Q: Which surface of the target does this nanobody cover? The target is a bacterial holo-[acyl-carrier-protein] synthase.

Target sequence: MALNSGIDVISITRIRNAARSARFLERVFTRGELDYAYSKRDPHRHLAGRFAAKEACLKALRGSNQGAVSFKDIEVVKRDGGRPAITLGPTAKELLGTKKAHLSISYSGDIALAFVSIA

Starting nanobody: DVQLVESGGGLVQAGGSLRLSCAASGFYFHIFNMYWGRQAPGKGREWVSGISFTGTDTAYASSVKGRFTISRDNAKNTLYLQMNNLKPEDTALYYCAKPKRLDLGNLRGVKNAYWGQGTQVTVSS

The predicted pose of the binder on its target:
Amino acid sequence: MALNSGIDVISITRIRNAARSARFLERVFTRGELDYAYSKRDPHRHLAGRFAAKEACLKALRGSNQGAVSFKDIEVVKRDGGRPAITLGPTAKELLGTKKAHLSISYSGDIALAFVSIA
Amino acid sequence: DVQLVESGGGLVQAGGSLRLSCAASGFYFHIFNMYWGRQAPGKGREWVSGISFTGTDTAYASSVKGRFTISRDNAKNTLYLQMNNLKPEDTALYYCAKPKRLDLGNLRGVKNAYWGQGTQVTVSS
């Protein structure tokens, strides 16, 4: 797995509509992600970025995942300088070995985009 | 601003029933576990019941289990407590509570919460 990457694009409006469901939020986001997003002026923009990041990460893991890694095993956190980063649960860490997941998130209009590379 | 407004309290005979409501505003109600607490005269505030943010899980203090039912309506931003078979020892000021931080795992007690002003429940013999 010398170079694995994933990209995902999501509508902020789609996430806003889905976020009306407590069940959707419970299934997709960690407690920390919800706490962070709902502390912000536009929570759904931040949720959309995190959703895209989780999808991009799952894509970057592709065949090696085999369904073992779920959305909740991938957590987007803020690091030094406010940059988003990925923290992985034990199963996802096992798949990566000594490699790390690198994350970038960008926004334009109603779109959140995330790119993840594993190296 | 977080606002929690309880209603539905009153004077009731032992064995009677009341339904309390808590109207919530100023926050995203559907992402928080919610709680009822009460404070009897001369006593500290005690936890009565909790409900998960989805409404699927509930917990009750042993003194009220089987008699009280907590529920919520996320579309109306409202928390409820149905109280049946009331006893004089249920006399208290009843409060709803919203935790200051998300705590999606613990329904048995609440720490560091916003509390409403309360609604008085008085159960006479």

A: It covers a mostly helical patch where nonpolar and charged side chains lie close together. Every structure and binding outcome here is computed, and none is measured. Numbering runs sequentially along each chain, with no antibody scheme.

Q: What does the swap G105V do in the nanobody's CDR3?

A: Gly105 only grazes the target's Arg31. With valine, predicted affinity decreases sharply, so the start remains the running best. No reliable pose emerges, though a branched side chain may be awkward in this loop.

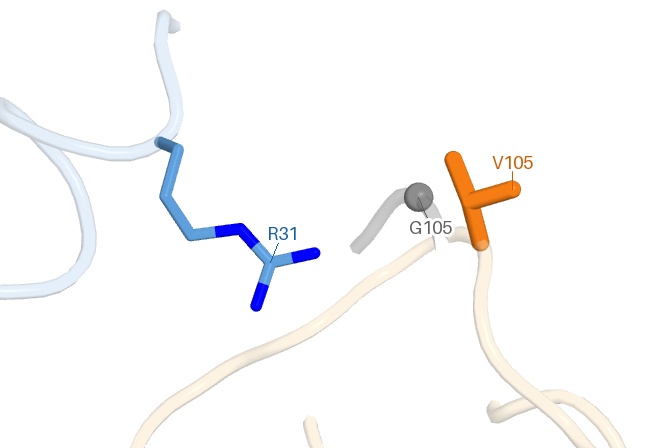
G105V beside target Arg31, with the old side chain gray, the new one orange and target residues blue. Throughout, dashed lines are the polar contacts of just the one model drawn; a bond that most other predictions lack is treated as absent in the text.

Q: What about I31V in CDR1?

A: Ile31 rests against the target's Tyr38. This variant ranks higher and becomes the running best. Val31 touches target Leu25 as well as Tyr38, binder Tyr28 reaches target His44, and binder Arg101 gains a salt bridge to target Asp35. The smaller side chain may let the loops settle closer.

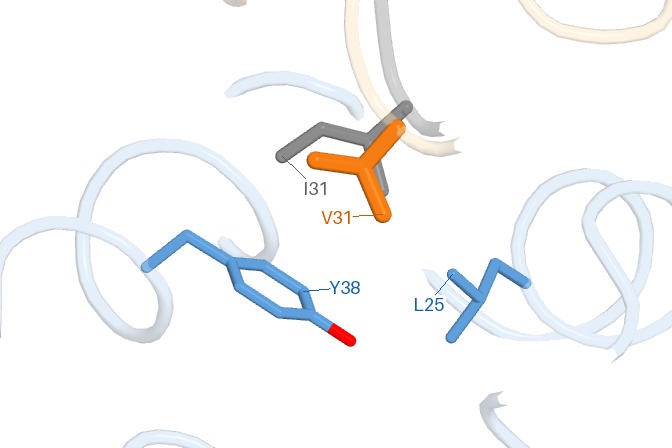
I31V with target Leu25 and Tyr38.

Q: Keeping Val31, how do T54K and D103S fare together?

A: Thr54 in CDR2 lies against target Ala22 and Glu26, while Asp103 in CDR3 just brushes target Asp35. The pair brings a large predicted loss and is dropped. The variant has no dependable placement, and neither swap can be blamed alone.

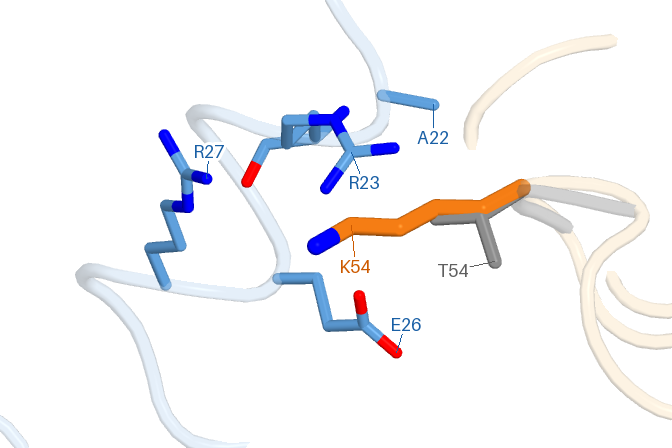
T54K overlaid on the earlier design's pose, near target Ala22, Arg23, Glu26 and Arg27.

Q: And F53L in CDR2?

A: Phe53 contacts target Ala22, Glu26 and Leu34. Leucine comes out far behind in the prediction. Its pose is uncertain, but it probably cannot cover the surface that a broad, flat ring does.

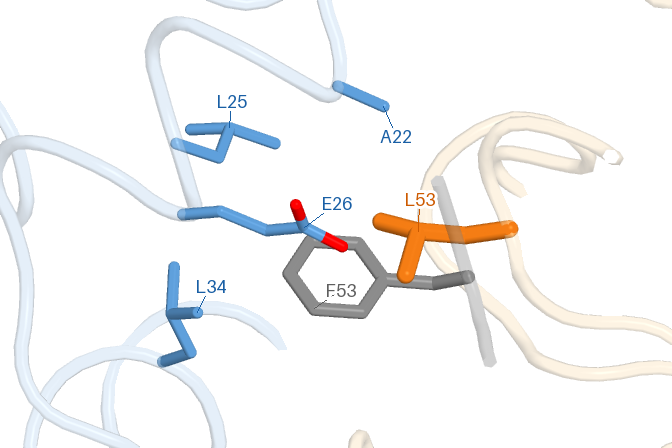
F53L among target Ala22, Leu25, Glu26 and Leu34.

Q: What happens with L102W in CDR3?

A: Leu102 nestles against target Leu34, Asp35 and Tyr38, and its backbone hydrogen-bonds to Asp35. Predicted binding is much weaker with tryptophan. No trustworthy pose results, perhaps because the double ring is too bulky for this stretch of helix.

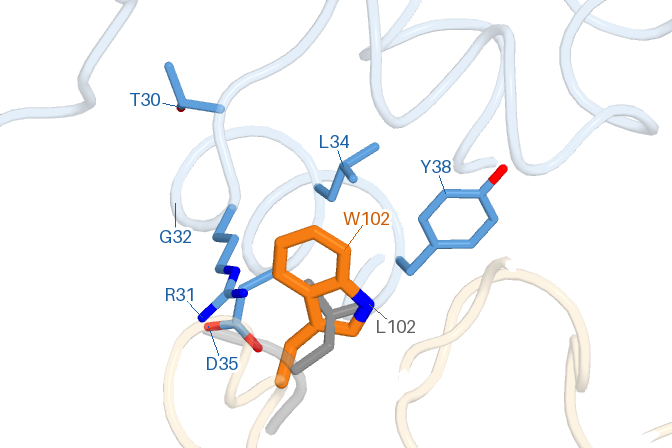
L102W overlaid on the earlier design's pose, near target Arg31, Leu34, Asp35 and Tyr38.

Q: How does H30V in CDR1 compare?

A: His30 hydrogen-bonds to the backbone of target Ala19 and touches target Arg20. Predicted affinity is essentially unchanged, so histidine stays. Val30 meets target Ala22 instead, and binder Val31 loses contact with target Leu25. The hydrogen bond therefore seems dispensable.

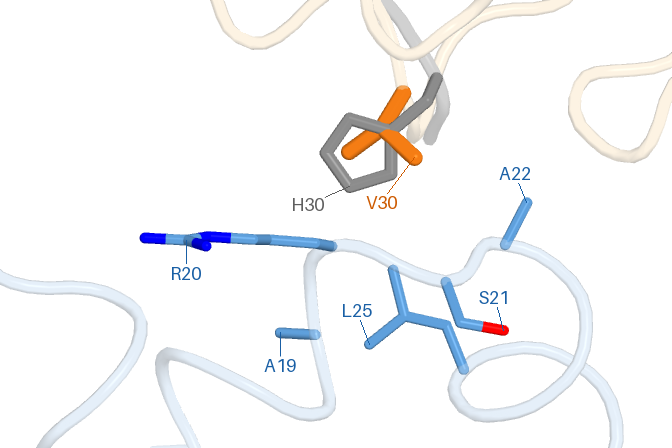
H30V near target Ala19, Arg20, Ala22 and Leu25.

Q: What does L102F give?

A: It replaces the same leucine, which sits on target Leu34, Asp35 and Tyr38. The variant ranks far lower than the running best. Its contacts cannot be read with confidence, but alongside the tryptophan result it suggests that aromatic rings fit poorly here.

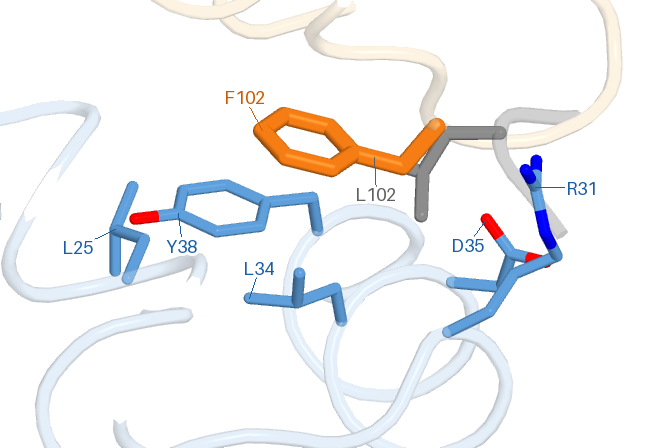
L102F with target Arg31, Leu34, Asp35 and Tyr38.

Q: And Y28F in CDR1?

A: Tyr28 leans on target Tyr38, Pro43 and His44. Predicted affinity decreases, and tyrosine is kept. Phenylalanine touches the same residues, so the contacts don't explain why losing the hydroxyl matters.

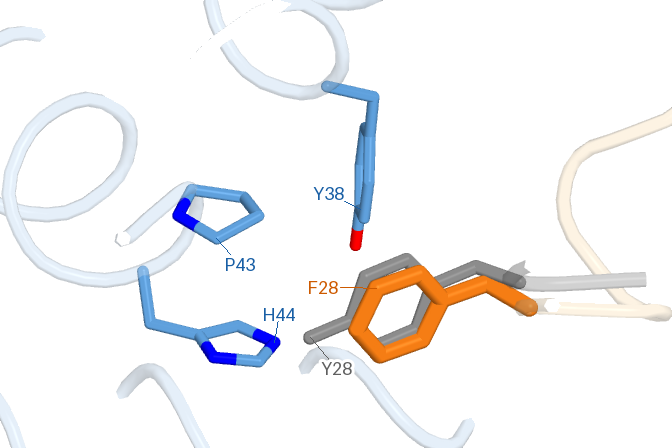
Y28F beside target Tyr38, Pro43 and His44.

Q: What is the effect of T54G?

A: It removes the side chain that meets target Ala22 and Glu26. The result is a large predicted loss, with no settled pose. Glycine may both give up packing and make CDR2 too flexible.

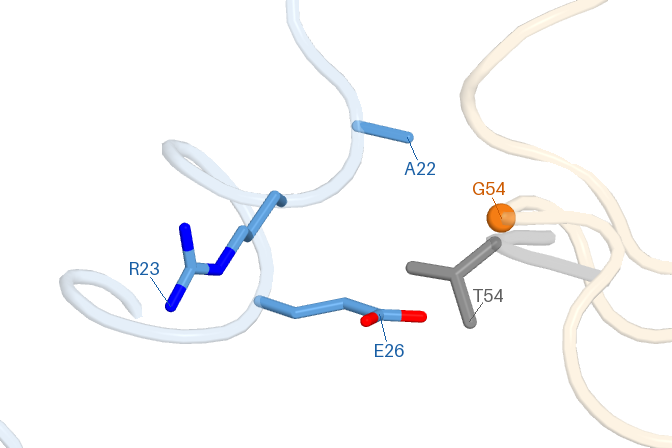
T54G near target Ala22, Arg23 and Glu26.

Q: And T54M at the same position?

A: Again the swap replaces threonine against target Ala22 and Glu26. Methionine ranks far lower. It keeps both contacts and adds target Arg23, so contacts alone don't account for the result. The site may prefer a compact side chain to either a long one or none.

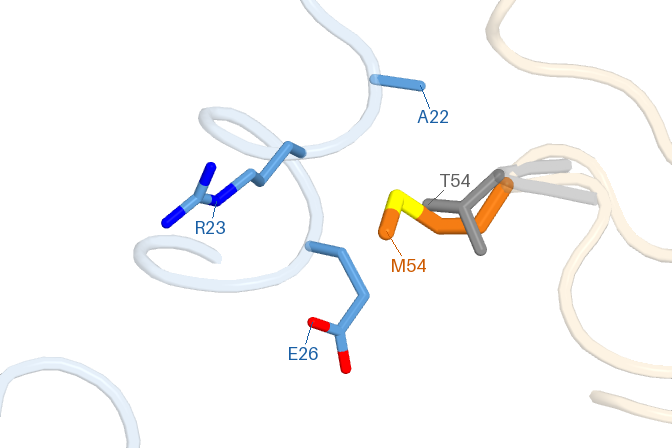
T54M near target Ala22, Arg23 and Glu26.

Q: How does F53H fare?

A: Phe53 spreads over target Ala22, Glu26 and Leu34. With histidine, predicted binding is much weaker, and the pose is unreliable. Taken with the leucine variant, this suggests a need for a ring that is both large and nonpolar.

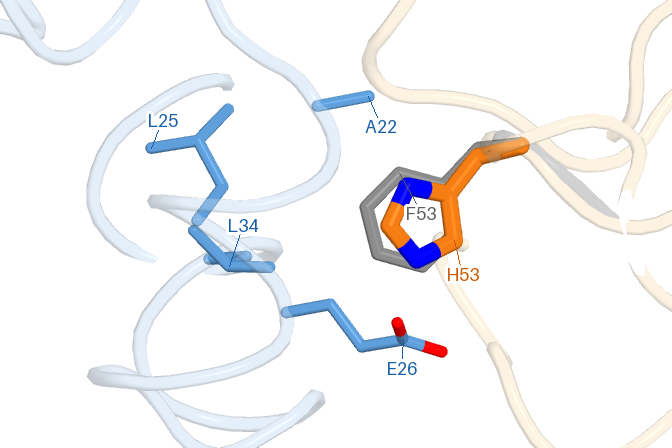
F53H overlaid on the earlier design's pose, among target Ala22, Leu25, Glu26 and Leu34.

Q: What about H30D combined with D103Q?

A: His30 engages the target's Ala19 backbone and Arg20, while Asp103 hardly reaches target Asp35. This variant falls far behind in the prediction and has no clear pose. Since valine is tolerated at binder position 30, a negative charge there could be the trouble, but the swaps aren't separated.

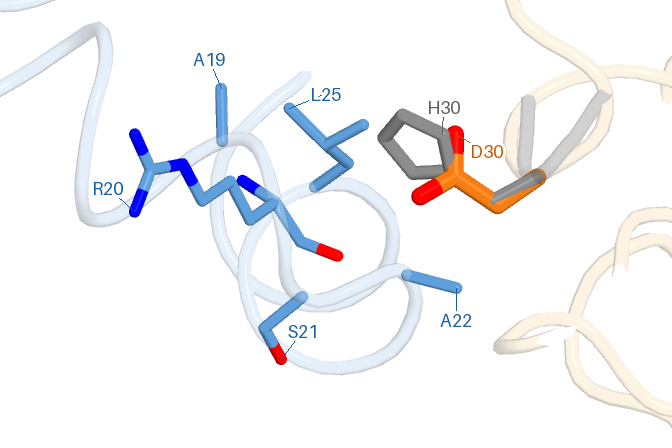
H30D overlaid on the earlier design's pose, near target Ala19, Arg20 and Ala22.

Q: And L102I combined with G105D?

A: Leu102 lies on target Leu34, Asp35 and Tyr38, with a backbone hydrogen bond to Asp35, and Gly105 skims target Arg31. Predicted affinity increases, so both swaps join Val31 in the running best. Ile102 keeps leucine's contacts and adds a backbone hydrogen bond to Arg31, while Asp105 forms a salt bridge with that arginine. Engaging it probably helps, though neither swap earns the credit alone.

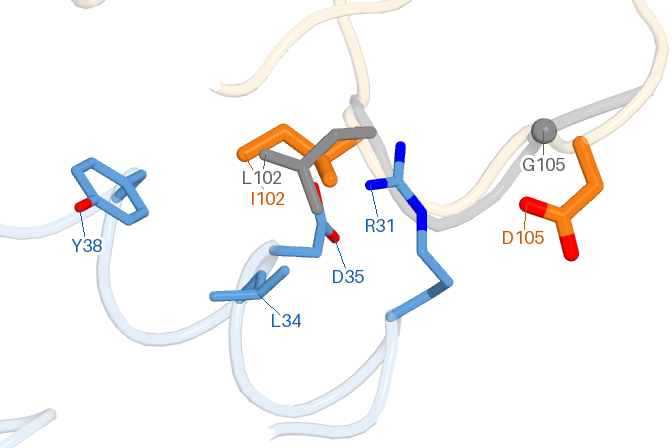
L102I and G105D with target Arg31, Leu34, Asp35 and Tyr38.

Q: From that design, what does D103Y do?

A: Asp103 now touches target Asp35, putting like charges close together. The variant ranks about level, and aspartate stays. Tyr103 lies against target Arg31 and Asp35, so relieving the apparent repulsion seems to offer little net benefit.

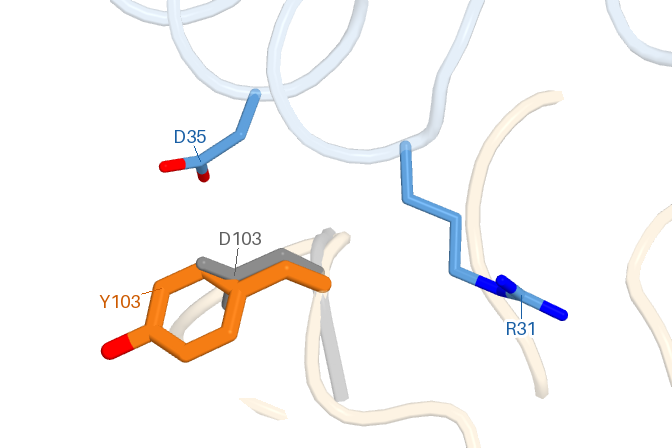
D103Y beside target Arg31 and Asp35.

Q: What happens with D105T?

A: Asp105 makes a salt bridge to target Arg31. Threonine brings a large predicted loss and is not kept. It holds no stable contact with the target, and binder Val31 loses its touch on target Leu25. The charge pairing likely matters, and threonine, branched like valine, may also suit the loop poorly.

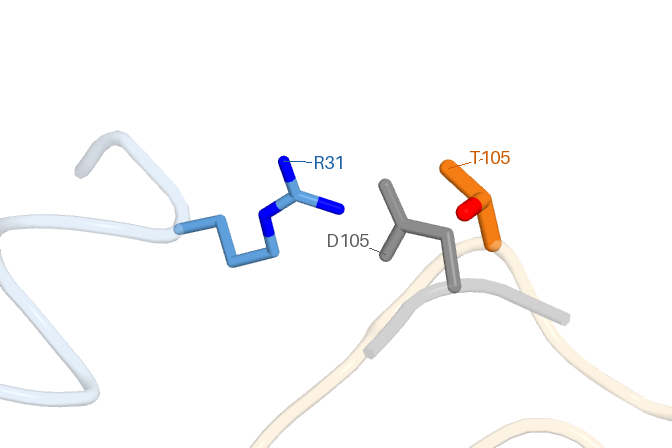
D105T beside target Arg31.

Q: How about N33D in CDR1?

A: Asn33 makes only glancing contact with target Arg31. The variant comes out ahead in the prediction and becomes the running best. Asp33 forms a salt bridge to Arg31, and binder Asp105 now also packs against that arginine. Aspartate is nearly the same shape as asparagine, so charge is the likely reason.

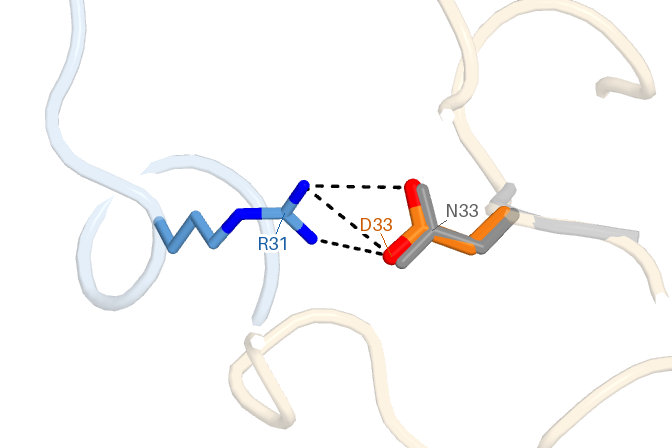
N33D beside target Arg31.

Q: Which design is best overall?

A: The one carrying I31V, N33D, L102I and G105D. It ranks far higher than the start, and its interface is predicted with confidence.

Its sequence: DVQLVESGGGLVQAGGSLRLSCAASGFYFHVFDMYWGRQAPGKGREWVSGISFTGTDTAYASSVKGRFTISRDNAKNTLYLQMNNLKPEDTALYYCAKPKRIDLDNLRGVKNAYWGQGTQVTVSS

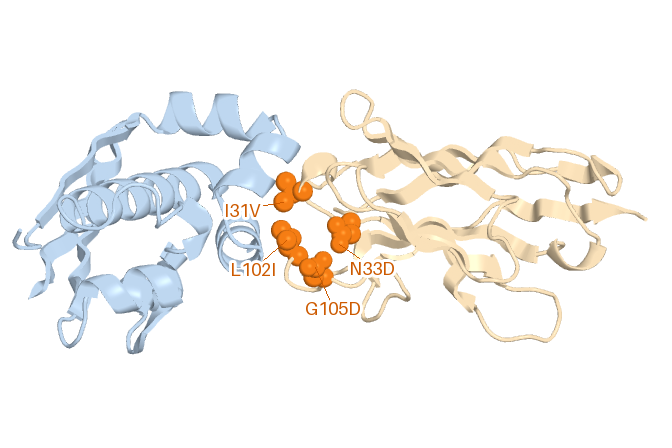
The whole final complex, with the target pale blue, the binder pale orange and side chains that differ from the start as orange spheres.

Q: So what does this target want from a binder?

A: The predictions favor negative charge around the target's Arg31, supplied by binder Asp33 and Asp105 and supported by backbone hydrogen bonds from Ile102 and Leu104. Nearby, binder Arg101 pairs with target Asp35.

They also favor closely sized packing. That means valine at binder position 31 against target Tyr38, and an aliphatic residue such as isoleucine at 102 against target Leu34, Asp35 and Tyr38. Binder Phe53 and Thr54 suit target Ala22 and Glu26, and binder Tyr28 suits target Tyr38, Pro43 and His44. Binder positions 30 and 103 tolerate valine and tyrosine respectively, though the paired swaps involving them rank far lower.

On the binder, the predictions argue against aromatic rings at 102, valine or threonine at 105, leucine or histidine at 53, glycine or long side chains at 54, and removing the hydroxyl at 28.